The binder covers a mostly helical surface near the C-terminus of pseudaminic acid cytidylyltransferase, where leucines, alanines, a proline and a tryptophan lie among charged side chains. Two helices of the 75-residue minibinder rest against this patch.

Target sequence: MVGQVVAVVPARGGSARVTRKNVRPFNGNPMITWPLSAAAQSGRFERVVVSTDDEEIAAIAREAGAEVPFTRPANLADQHAGTAPVIRHAITELALADDDIVVCLYPTAAITSEILSDALDQAGSSPERFVISVGRHRSPFERSLEARPDQTMAVAHPEHLLSRTQDLPVRYFDAGKFYIATASLWKSQETMMSEPFTPYFLPEWASVDIDEPEDWPLAEALHKACVLDSPR

Starting binder: MKRISESLKRRLELLYRFLLRKKKGSSDDFVLEILKDFFFGTGSEENKQRYDAFYKEYKKNGGDLEKAFEWLMKQ

Co-folded model of the target and the binder:
Amino acid sequence: MVGQVVAVVPARGGSARVTRKNVRPFNGNPMITWPLSAAAQSGRFERVVVSTDDEEIAAIAREAGAEVPFTRPANLADQHAGTAPVIRHAITELALADDDIVVCLYPTAAITSEILSDALDQAGSSPERFVISVGRHRSPFERSLEARPDQTMAVAHPEHLLSRTQDLPVRYFDAGKFYIATASLWKSQETMMSEPFTPYFLPEWASVDIDEPEDWPLAEALHKACVLDSPR
Amino acid sequence: MKRISESLKRRLELLYRFLLRKKKGSSDDFVLEILKDFFFGTGSEENKQRYDAFYKEYKKNGGDLEKAFEWLMKQ
């Protein structure tokens, strides 16, 4: 039996690498409004909730139609707070039932309503497991190079120096964009990465992170190309 | 105009490769508009000049996108 479906968008006010990332204009709108709009456009969520410690973020979220029914506690708003404790706090504050589906949706413009709908369908097929957004590594790990202090390079895996790329395993990473599970799983498992979990394979453009300020124009360009102005 | 940093070149290469795949057989305008927005979105006058030089190279070669991009990556 499937309960209600709730999006929880964690959005703290502090950000170490990109100042005020969640409220910074991204293609003409505050960053946080994009995932909120995607969740709303999917038509799949009974509630869209923002977990924040910041009143500016809360005001923008409410204007965008999201709920901010609680304040994220200070001990969950520092740079070391994990995802699962933040979501468990939201589950408690919202009094969600064990069979409710909870989507942790991090603020990113890359996750569309179509991606959210597809991921929720996949979660419905395996409700006993987390669904984790994953990206694909573009270069094989076995072909990696290491920088040396003298500005030369070392081959990290000399045993694979002559290996063909097609003969090496494809590897993936936790993209950190969203996590889907029942409220009971969020409460019972220590980590979203408890095996087994189900991958949702993101399109390549959606797995690009904004880690440095220089990534912002790239992310905006990809968003325009893939979300706003896709050729037909 | 300064040489394009390796960091900017990597971002350009990623974006361009993706745009080509997304474009498929449609006109170059899709790629040109997104690249313009990328360069202008940096807020750098130098990057705006880089886009203008890239576009001039594109027109000079009779609309050869690949040739113009290869030229850009050597700057």

All structures here are computer models, and all effects on binding are predicted from them rather than measured. Each round is compared with the parent sequence, meaning the best design so far. Residues numbered above 75 belong to the target, and the others mentioned belong to the binder.

Arg11, on the binder's first helix, forms a salt bridge with the target's Asp215 and lies against Glu214 and Leu218. What does p.Arg11Met do?

The variant is predicted to bind far worse and is dropped. It cannot be placed on the target with confidence. Methionine keeps a long side chain but has no polar end, which probably matters beside these acidic residues.

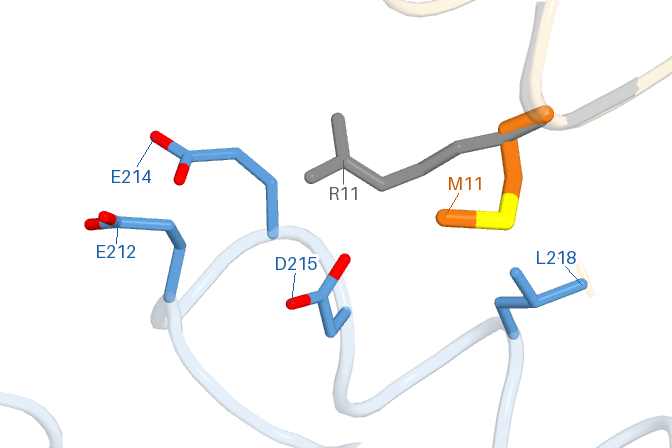
The p.Arg11Met variant laid onto the earlier pose, with the old side chain gray, the new one orange, and target residues Glu212, Glu214, Asp215 and Leu218 blue. These views use one predicted model apiece and draw its polar contacts as dashes; the text goes by what most predictions agree on, which may be fewer bonds.

Phe30, on the second helix, touches the target's Ala225 and Pro231. How does p.Phe30Tyr fare?

It is predicted to be harmless but no improvement, so the parent sequence stays. Tyrosine contacts Asp229 and hydrogen bonds to it, while Lys22 gains a hydrogen bond to the Ala225 backbone and Glu33 a salt bridge with Lys224. These polar contacts may only repay the cost of displacing water.

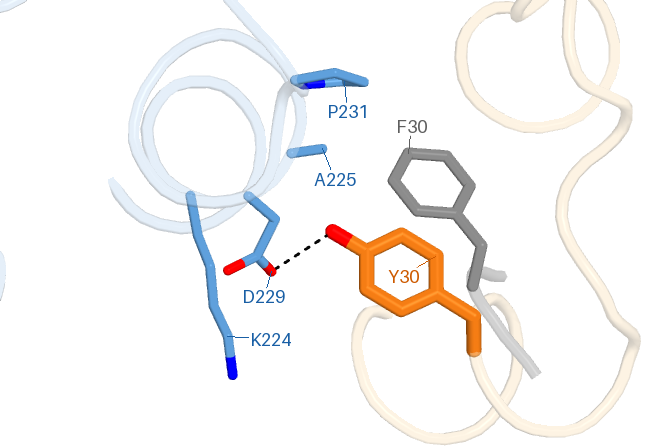
The p.Phe30Tyr change with target residues Lys224, Ala225, Asp229 and Pro231.

What if p.Phe30Tyr is combined with p.Phe38Leu, which replaces a second-helix ring resting on Pro217 and Leu218?

The pair is computed to be strongly unfavorable and is discarded. No reliable binding arrangement emerges. Since Tyr30 alone makes little difference, the likely cause is Leu38, which may be too small to cover the surface that the ring does.

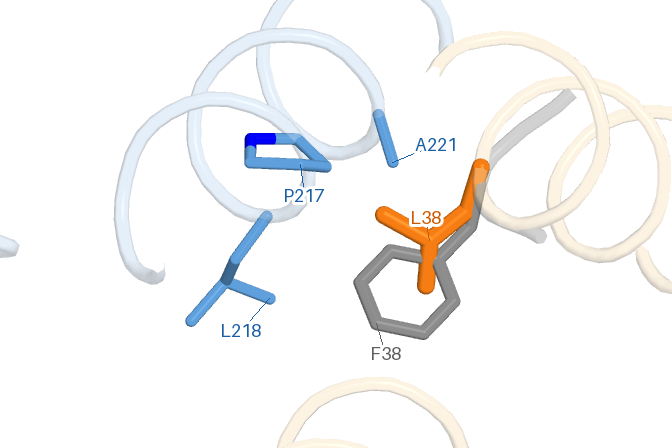
The p.Phe38Leu change laid onto the earlier pose, near target residues Pro217, Leu218 and Ala221.

Ser26 sits in a binder loop and only grazes Pro231. What follows from p.Ser26Leu?

This design is predicted to bind worse, and serine stays. Leu26 finds no lasting partner on the target, and Leu15 loses contact with Leu218. A bulky, nonpolar residue in the loop may shift how the helices sit.

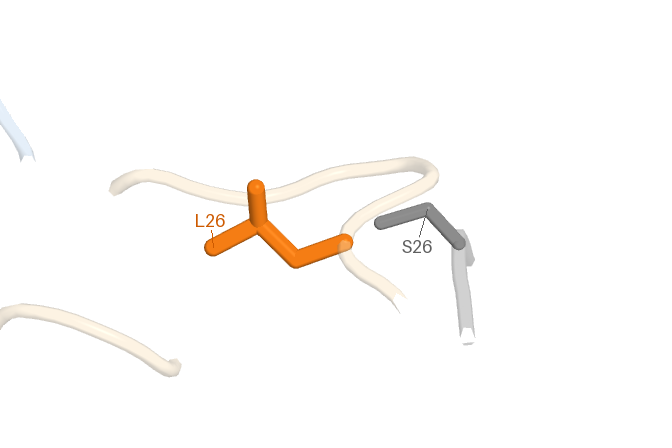
The p.Ser26Leu change, with the old binder laid onto the new pose and no target residue close enough to draw.

Leu19, on the first helix, makes only glancing contact with Ala225. How does the design respond to p.Leu19Thr?

The change is predicted to be harmful and is not kept. The variant's position on the target is uncertain, so contacts offer no explanation. Threonine is more polar than leucine and less suited to helices, and it might unsettle the binder's own fold.

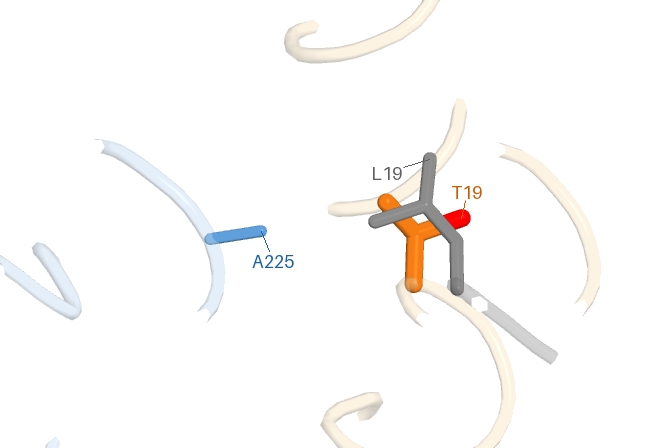
The p.Leu19Thr change beside the target's Ala225.

On the first helix, Ser7 has no steady target contact, while Arg11 pairs with Asp215. What comes of making p.Ser7Lys and p.Arg11Gln together?

The double variant is predicted to bind better and becomes the parent sequence. Lys7 forms salt bridges with Glu214 and Asp215, and Gln11 hydrogen bonds to the Glu214 backbone while still touching Leu218. Lysine appears to take over the charge pairing, although this round cannot credit either change alone.

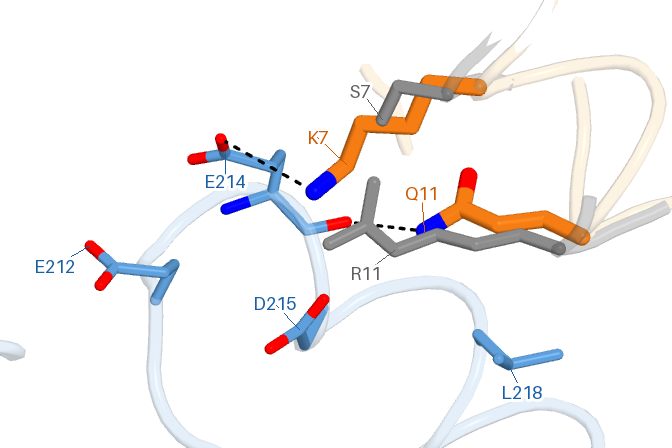
The p.Ser7Lys and p.Arg11Gln changes with target residues Glu212, Glu214, Asp215 and Leu218.

Phe18, further along that helix, lies against Glu204, Trp205 and Leu222. What is the effect of p.Phe18Leu?

It is computed to be favorable, and Leu18 is carried forward. Leucine touches the same residues, although Arg21 now comes near the target's like-charged Arg138. The contacts do not explain the gain, but a smaller side chain may fit more comfortably.

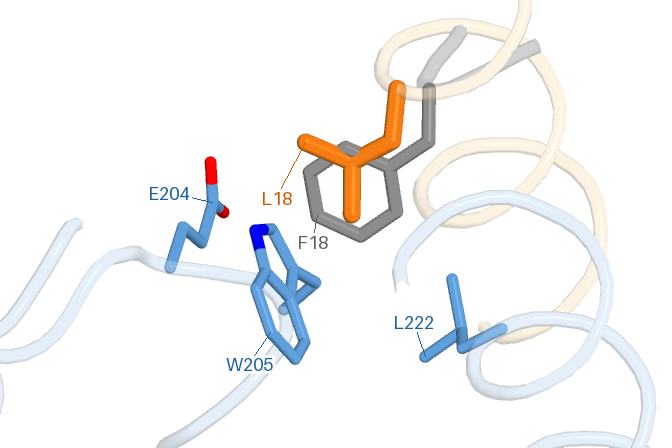
The p.Phe18Leu change with target residues Glu204, Trp205 and Leu222.

Gln11 now hydrogen bonds to Asp215 and the Glu214 backbone and touches Leu218, while Leu18 meets Glu204, Trp205 and Leu222. What happens with p.Gln11Arg plus p.Leu18Phe?

The result is predicted to bind far worse, so neither change is kept. Arg11 regains its salt bridge with Asp215, Lys7 trades Asp215 for Glu212, and Phe18 contacts Trp205 and Leu222. The previous round implicates phenylalanine, and competition between Arg11 and Lys7 for Asp215 may add to the loss.

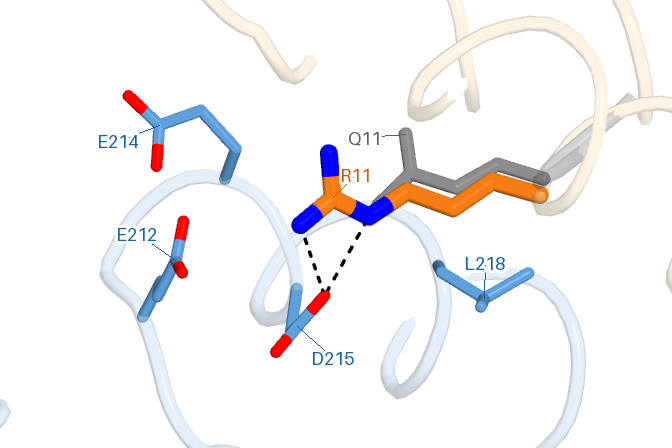
The p.Gln11Arg change with target residues Glu212, Glu214, Asp215 and Leu218.

With Leu18 lying against Glu204, Trp205 and Leu222, where does p.Leu18Val lead?

The change is predicted to be helpful and enters the parent sequence. Valine keeps Trp205 and Leu222 but no longer reaches Glu204, and Ile34 loses contact with Ala225. The trend from phenylalanine through leucine to valine suggests that this site suits a compact nonpolar group.

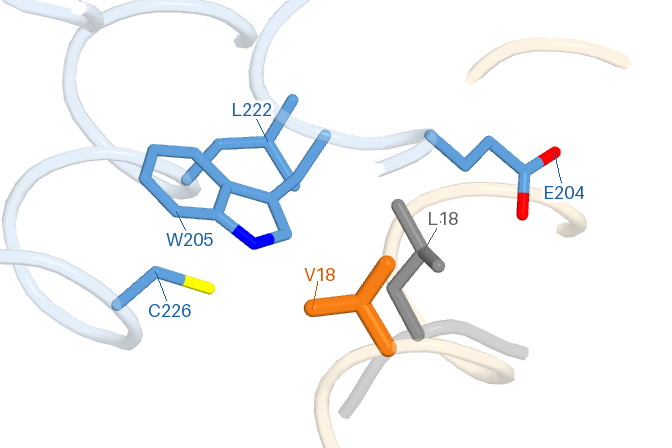
The p.Leu18Val change with target residues Glu204, Trp205, Leu222 and Cys226.

First-helix Leu15 nestles among Leu218, Ala221 and Leu222, and second-helix Gly41 just brushes Pro217. How do p.Leu15Met and p.Gly41Gln fare together?

They are computed to be unfavorable and are set aside. Met15 keeps Leu218 and Ala221 but misses Leu222, while Gln41 only skims Glu220 and Lys224. Poorer packing at position 15 is plausible, but the two effects are not separated.

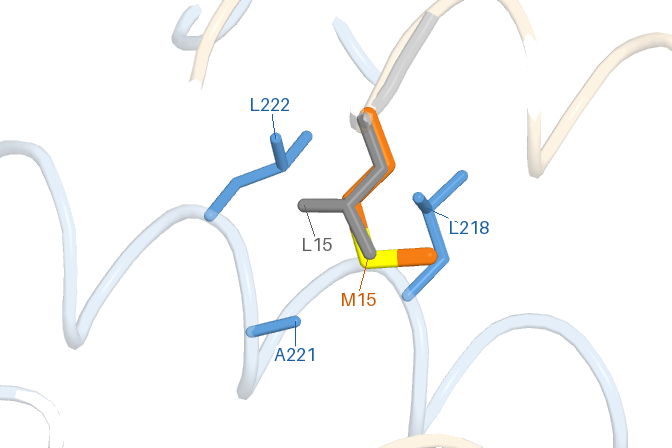
The p.Leu15Met change with target residues Leu218, Ala221 and Leu222.

Lys22, late in the first helix, leans on Cys226. Does p.Lys22Arg make a difference?

The variant is predicted to bind about as well, and lysine stays. Arginine retains Cys226 and adds a hydrogen bond to the Ala225 backbone, while Ile34 regains Ala225. Either long, positive side chain seems adequate here.

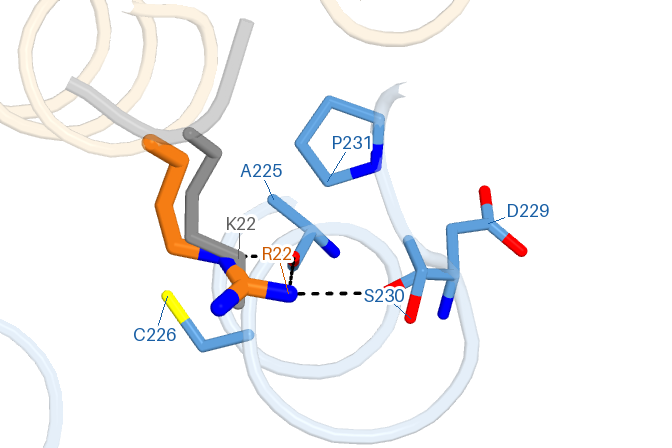
The p.Lys22Arg change with target residues including Ala225, Cys226 and Asp229.

What does p.Leu15Phe do at the position that contacts Leu218, Ala221 and Leu222?

It is predicted to be very harmful, so leucine remains. Phe15 touches only Ala221. Phe38 moves from Pro217 and Leu218 toward Glu220 and Lys224, and Asp37 loses its salt bridge with Lys224. The ring is probably too bulky for this central site and displaces the second helix.

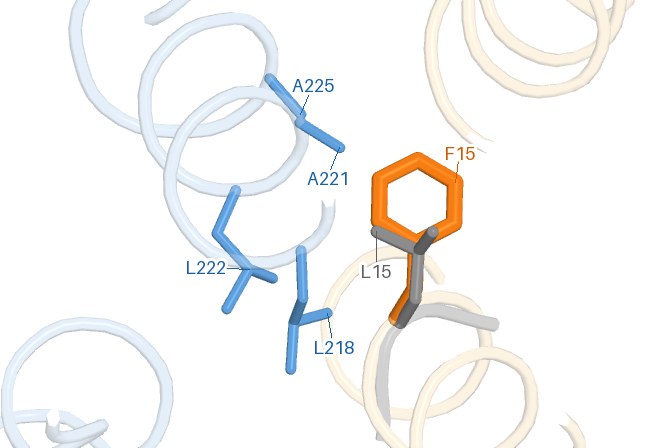
The p.Leu15Phe change with target residues Leu218, Ala221, Leu222 and Ala225.

In the current parent sequence, Gln11 has steady contact only with Leu218. How does p.Gln11Ile turn out?

This variant is predicted to bind far worse and is dropped. Isoleucine also touches Leu218, so the contacts leave the loss unexplained. A branched, nonpolar side chain may be a poor neighbor for Glu214 and Asp215.

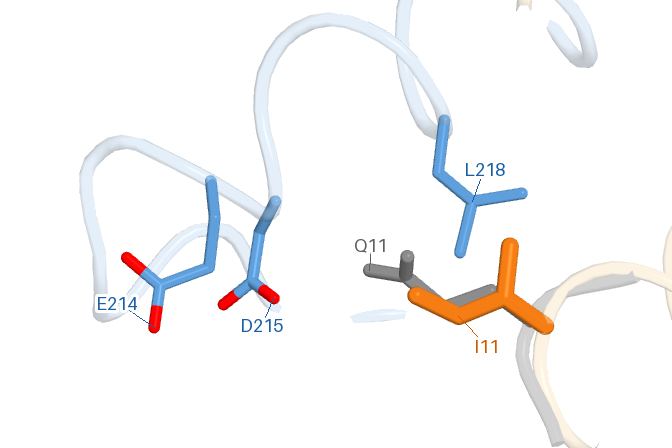
The p.Gln11Ile change with target residues Glu214, Asp215 and Leu218.

Gly41 lies just within reach of Pro217. What is the result of p.Gly41Ser?

The change is computed to be neutral and is not adopted. Serine makes the same faint contact, suggesting room for a small side chain but little for it to grip.

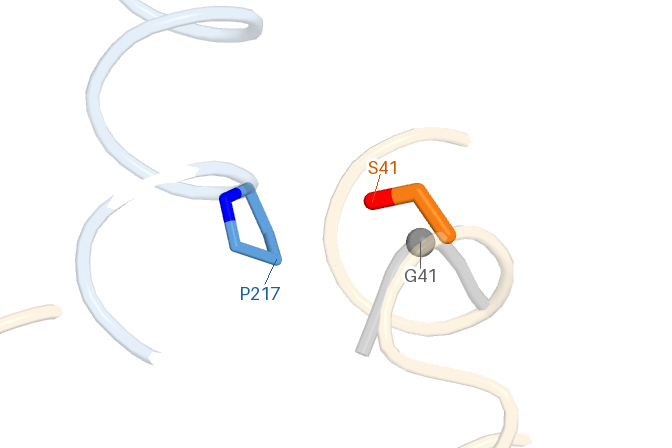
The p.Gly41Ser change beside the target's Pro217.

Arg21, on the first helix, pairs with Glu204 in the starting design but has no stable target partner in the parent sequence. What does p.Arg21Ser bring?

It is predicted to be harmless, with no gain, and arginine stays. Serine has no lasting contact either, so the position seems to contribute little at this stage.

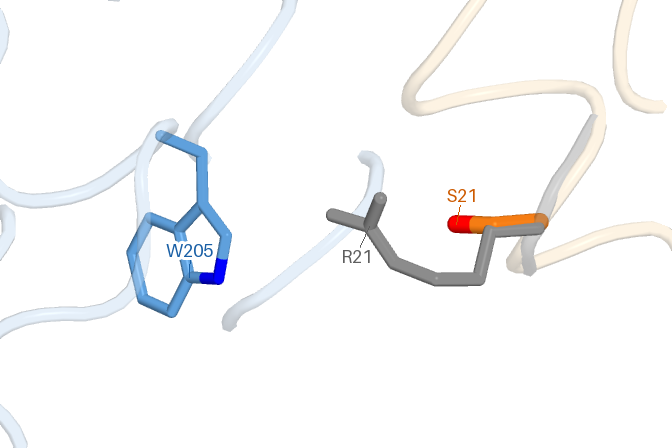
The p.Arg21Ser change near the target's Trp205.

Gln11 touches Leu218, and second-helix Ile34 rests on Ala221 and Lys224. What follows when p.Gln11Asn accompanies p.Ile34Glu?

The combination is computed to be highly unfavorable and is discarded. Asn11 still meets Leu218, while Glu34 exchanges nonpolar packing for a salt bridge with Lys224. That exchange may be costly, or asparagine may be too short, and this round cannot tell which.

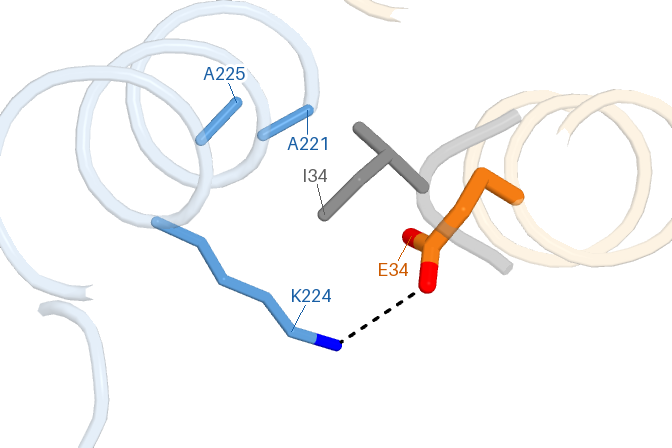
The p.Ile34Glu change with target residues Ala221, Lys224 and Ala225.

Val18 contacts Trp205 and Leu222, while its neighbor Leu19 grazes Ala225. How does the binder fare with p.Val18Ile and p.Leu19Tyr?

It is predicted to bind much worse, and the parent sequence stands. Ile18 keeps only Trp205, while Tyr19 lies on Ala225 and hydrogen bonds to the Ala221 backbone. Extra bulk may lift the helix away from Leu222, though either change could be responsible.

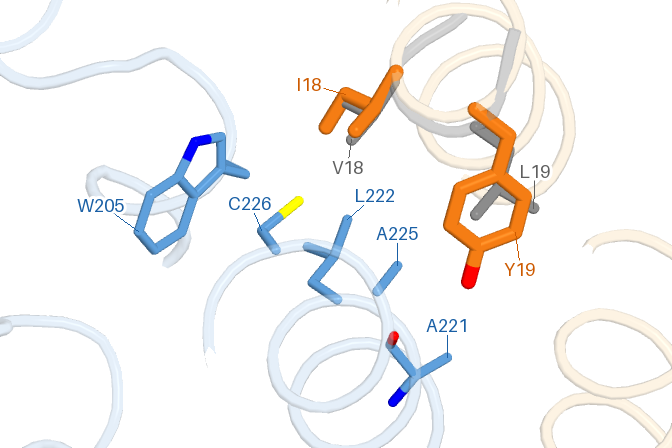
The p.Val18Ile and p.Leu19Tyr changes with target residues including Trp205, Ala221, Leu222 and Ala225.

Arg10, on the first helix, makes no consistent contact with the target. What does p.Arg10Gln do?

Predicted binding is about the same, so arginine is retained. Gln10 also lacks a steady partner, although Arg17 now touches Arg138. The charge at position 10 probably matters little to the interface.

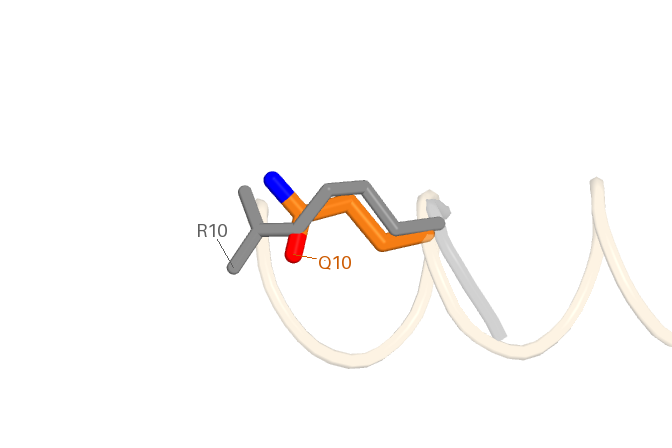
The p.Arg10Gln change, with no target residue close enough to draw.

The best design overall carries p.Ser7Lys, p.Arg11Gln and p.Phe18Val. It is predicted to bind far better than the starting binder, and its interface is modelled with confidence.

Final binder: MKRISEKLKRQLELLYRVLLRKKKGSSDDFVLEILKDFFFGTGSEENKQRYDAFYKEYKKNGGDLEKAFEWLMKQ

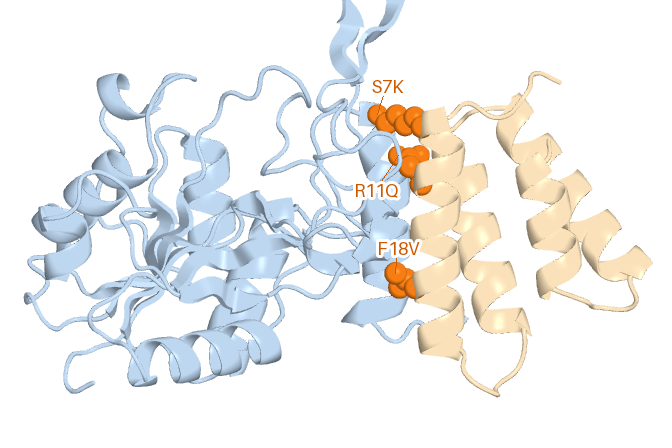
The whole final complex, with the target pale blue, the binder pale orange and the side chains that differ from the start as orange spheres.

For this target, the predictions favor a closely fitted nonpolar core: leucine at binder position 15 against Leu218, Ala221 and Leu222, a compact valine at 18 against Trp205 and Leu222, and phenylalanine at 38 over Pro217, Leu218 and Ala221. Ile34 extends that core toward Lys224, and position 30 accepts either phenylalanine or tyrosine. Beside the acidic Glu214 and Asp215, the favored pairing is lysine at 7 with glutamine at 11. Salt bridges from Arg17 to Glu204 and from Asp37 to Lys224 flank the core, though no round tests them directly.

The predictions argue against aromatic bulk at 15 or 18, nonpolar residues at 11, threonine at 19 and leucine at 26. Less directly, they also caution against shrinking Phe38 or putting a charge at 34. The changes tried at 10, 21 and 22, and serine at 41, make little computed difference. On this surface, the predictions favor side chains of fitting size and polarity over simply adding hydrogen bonds or salt bridges.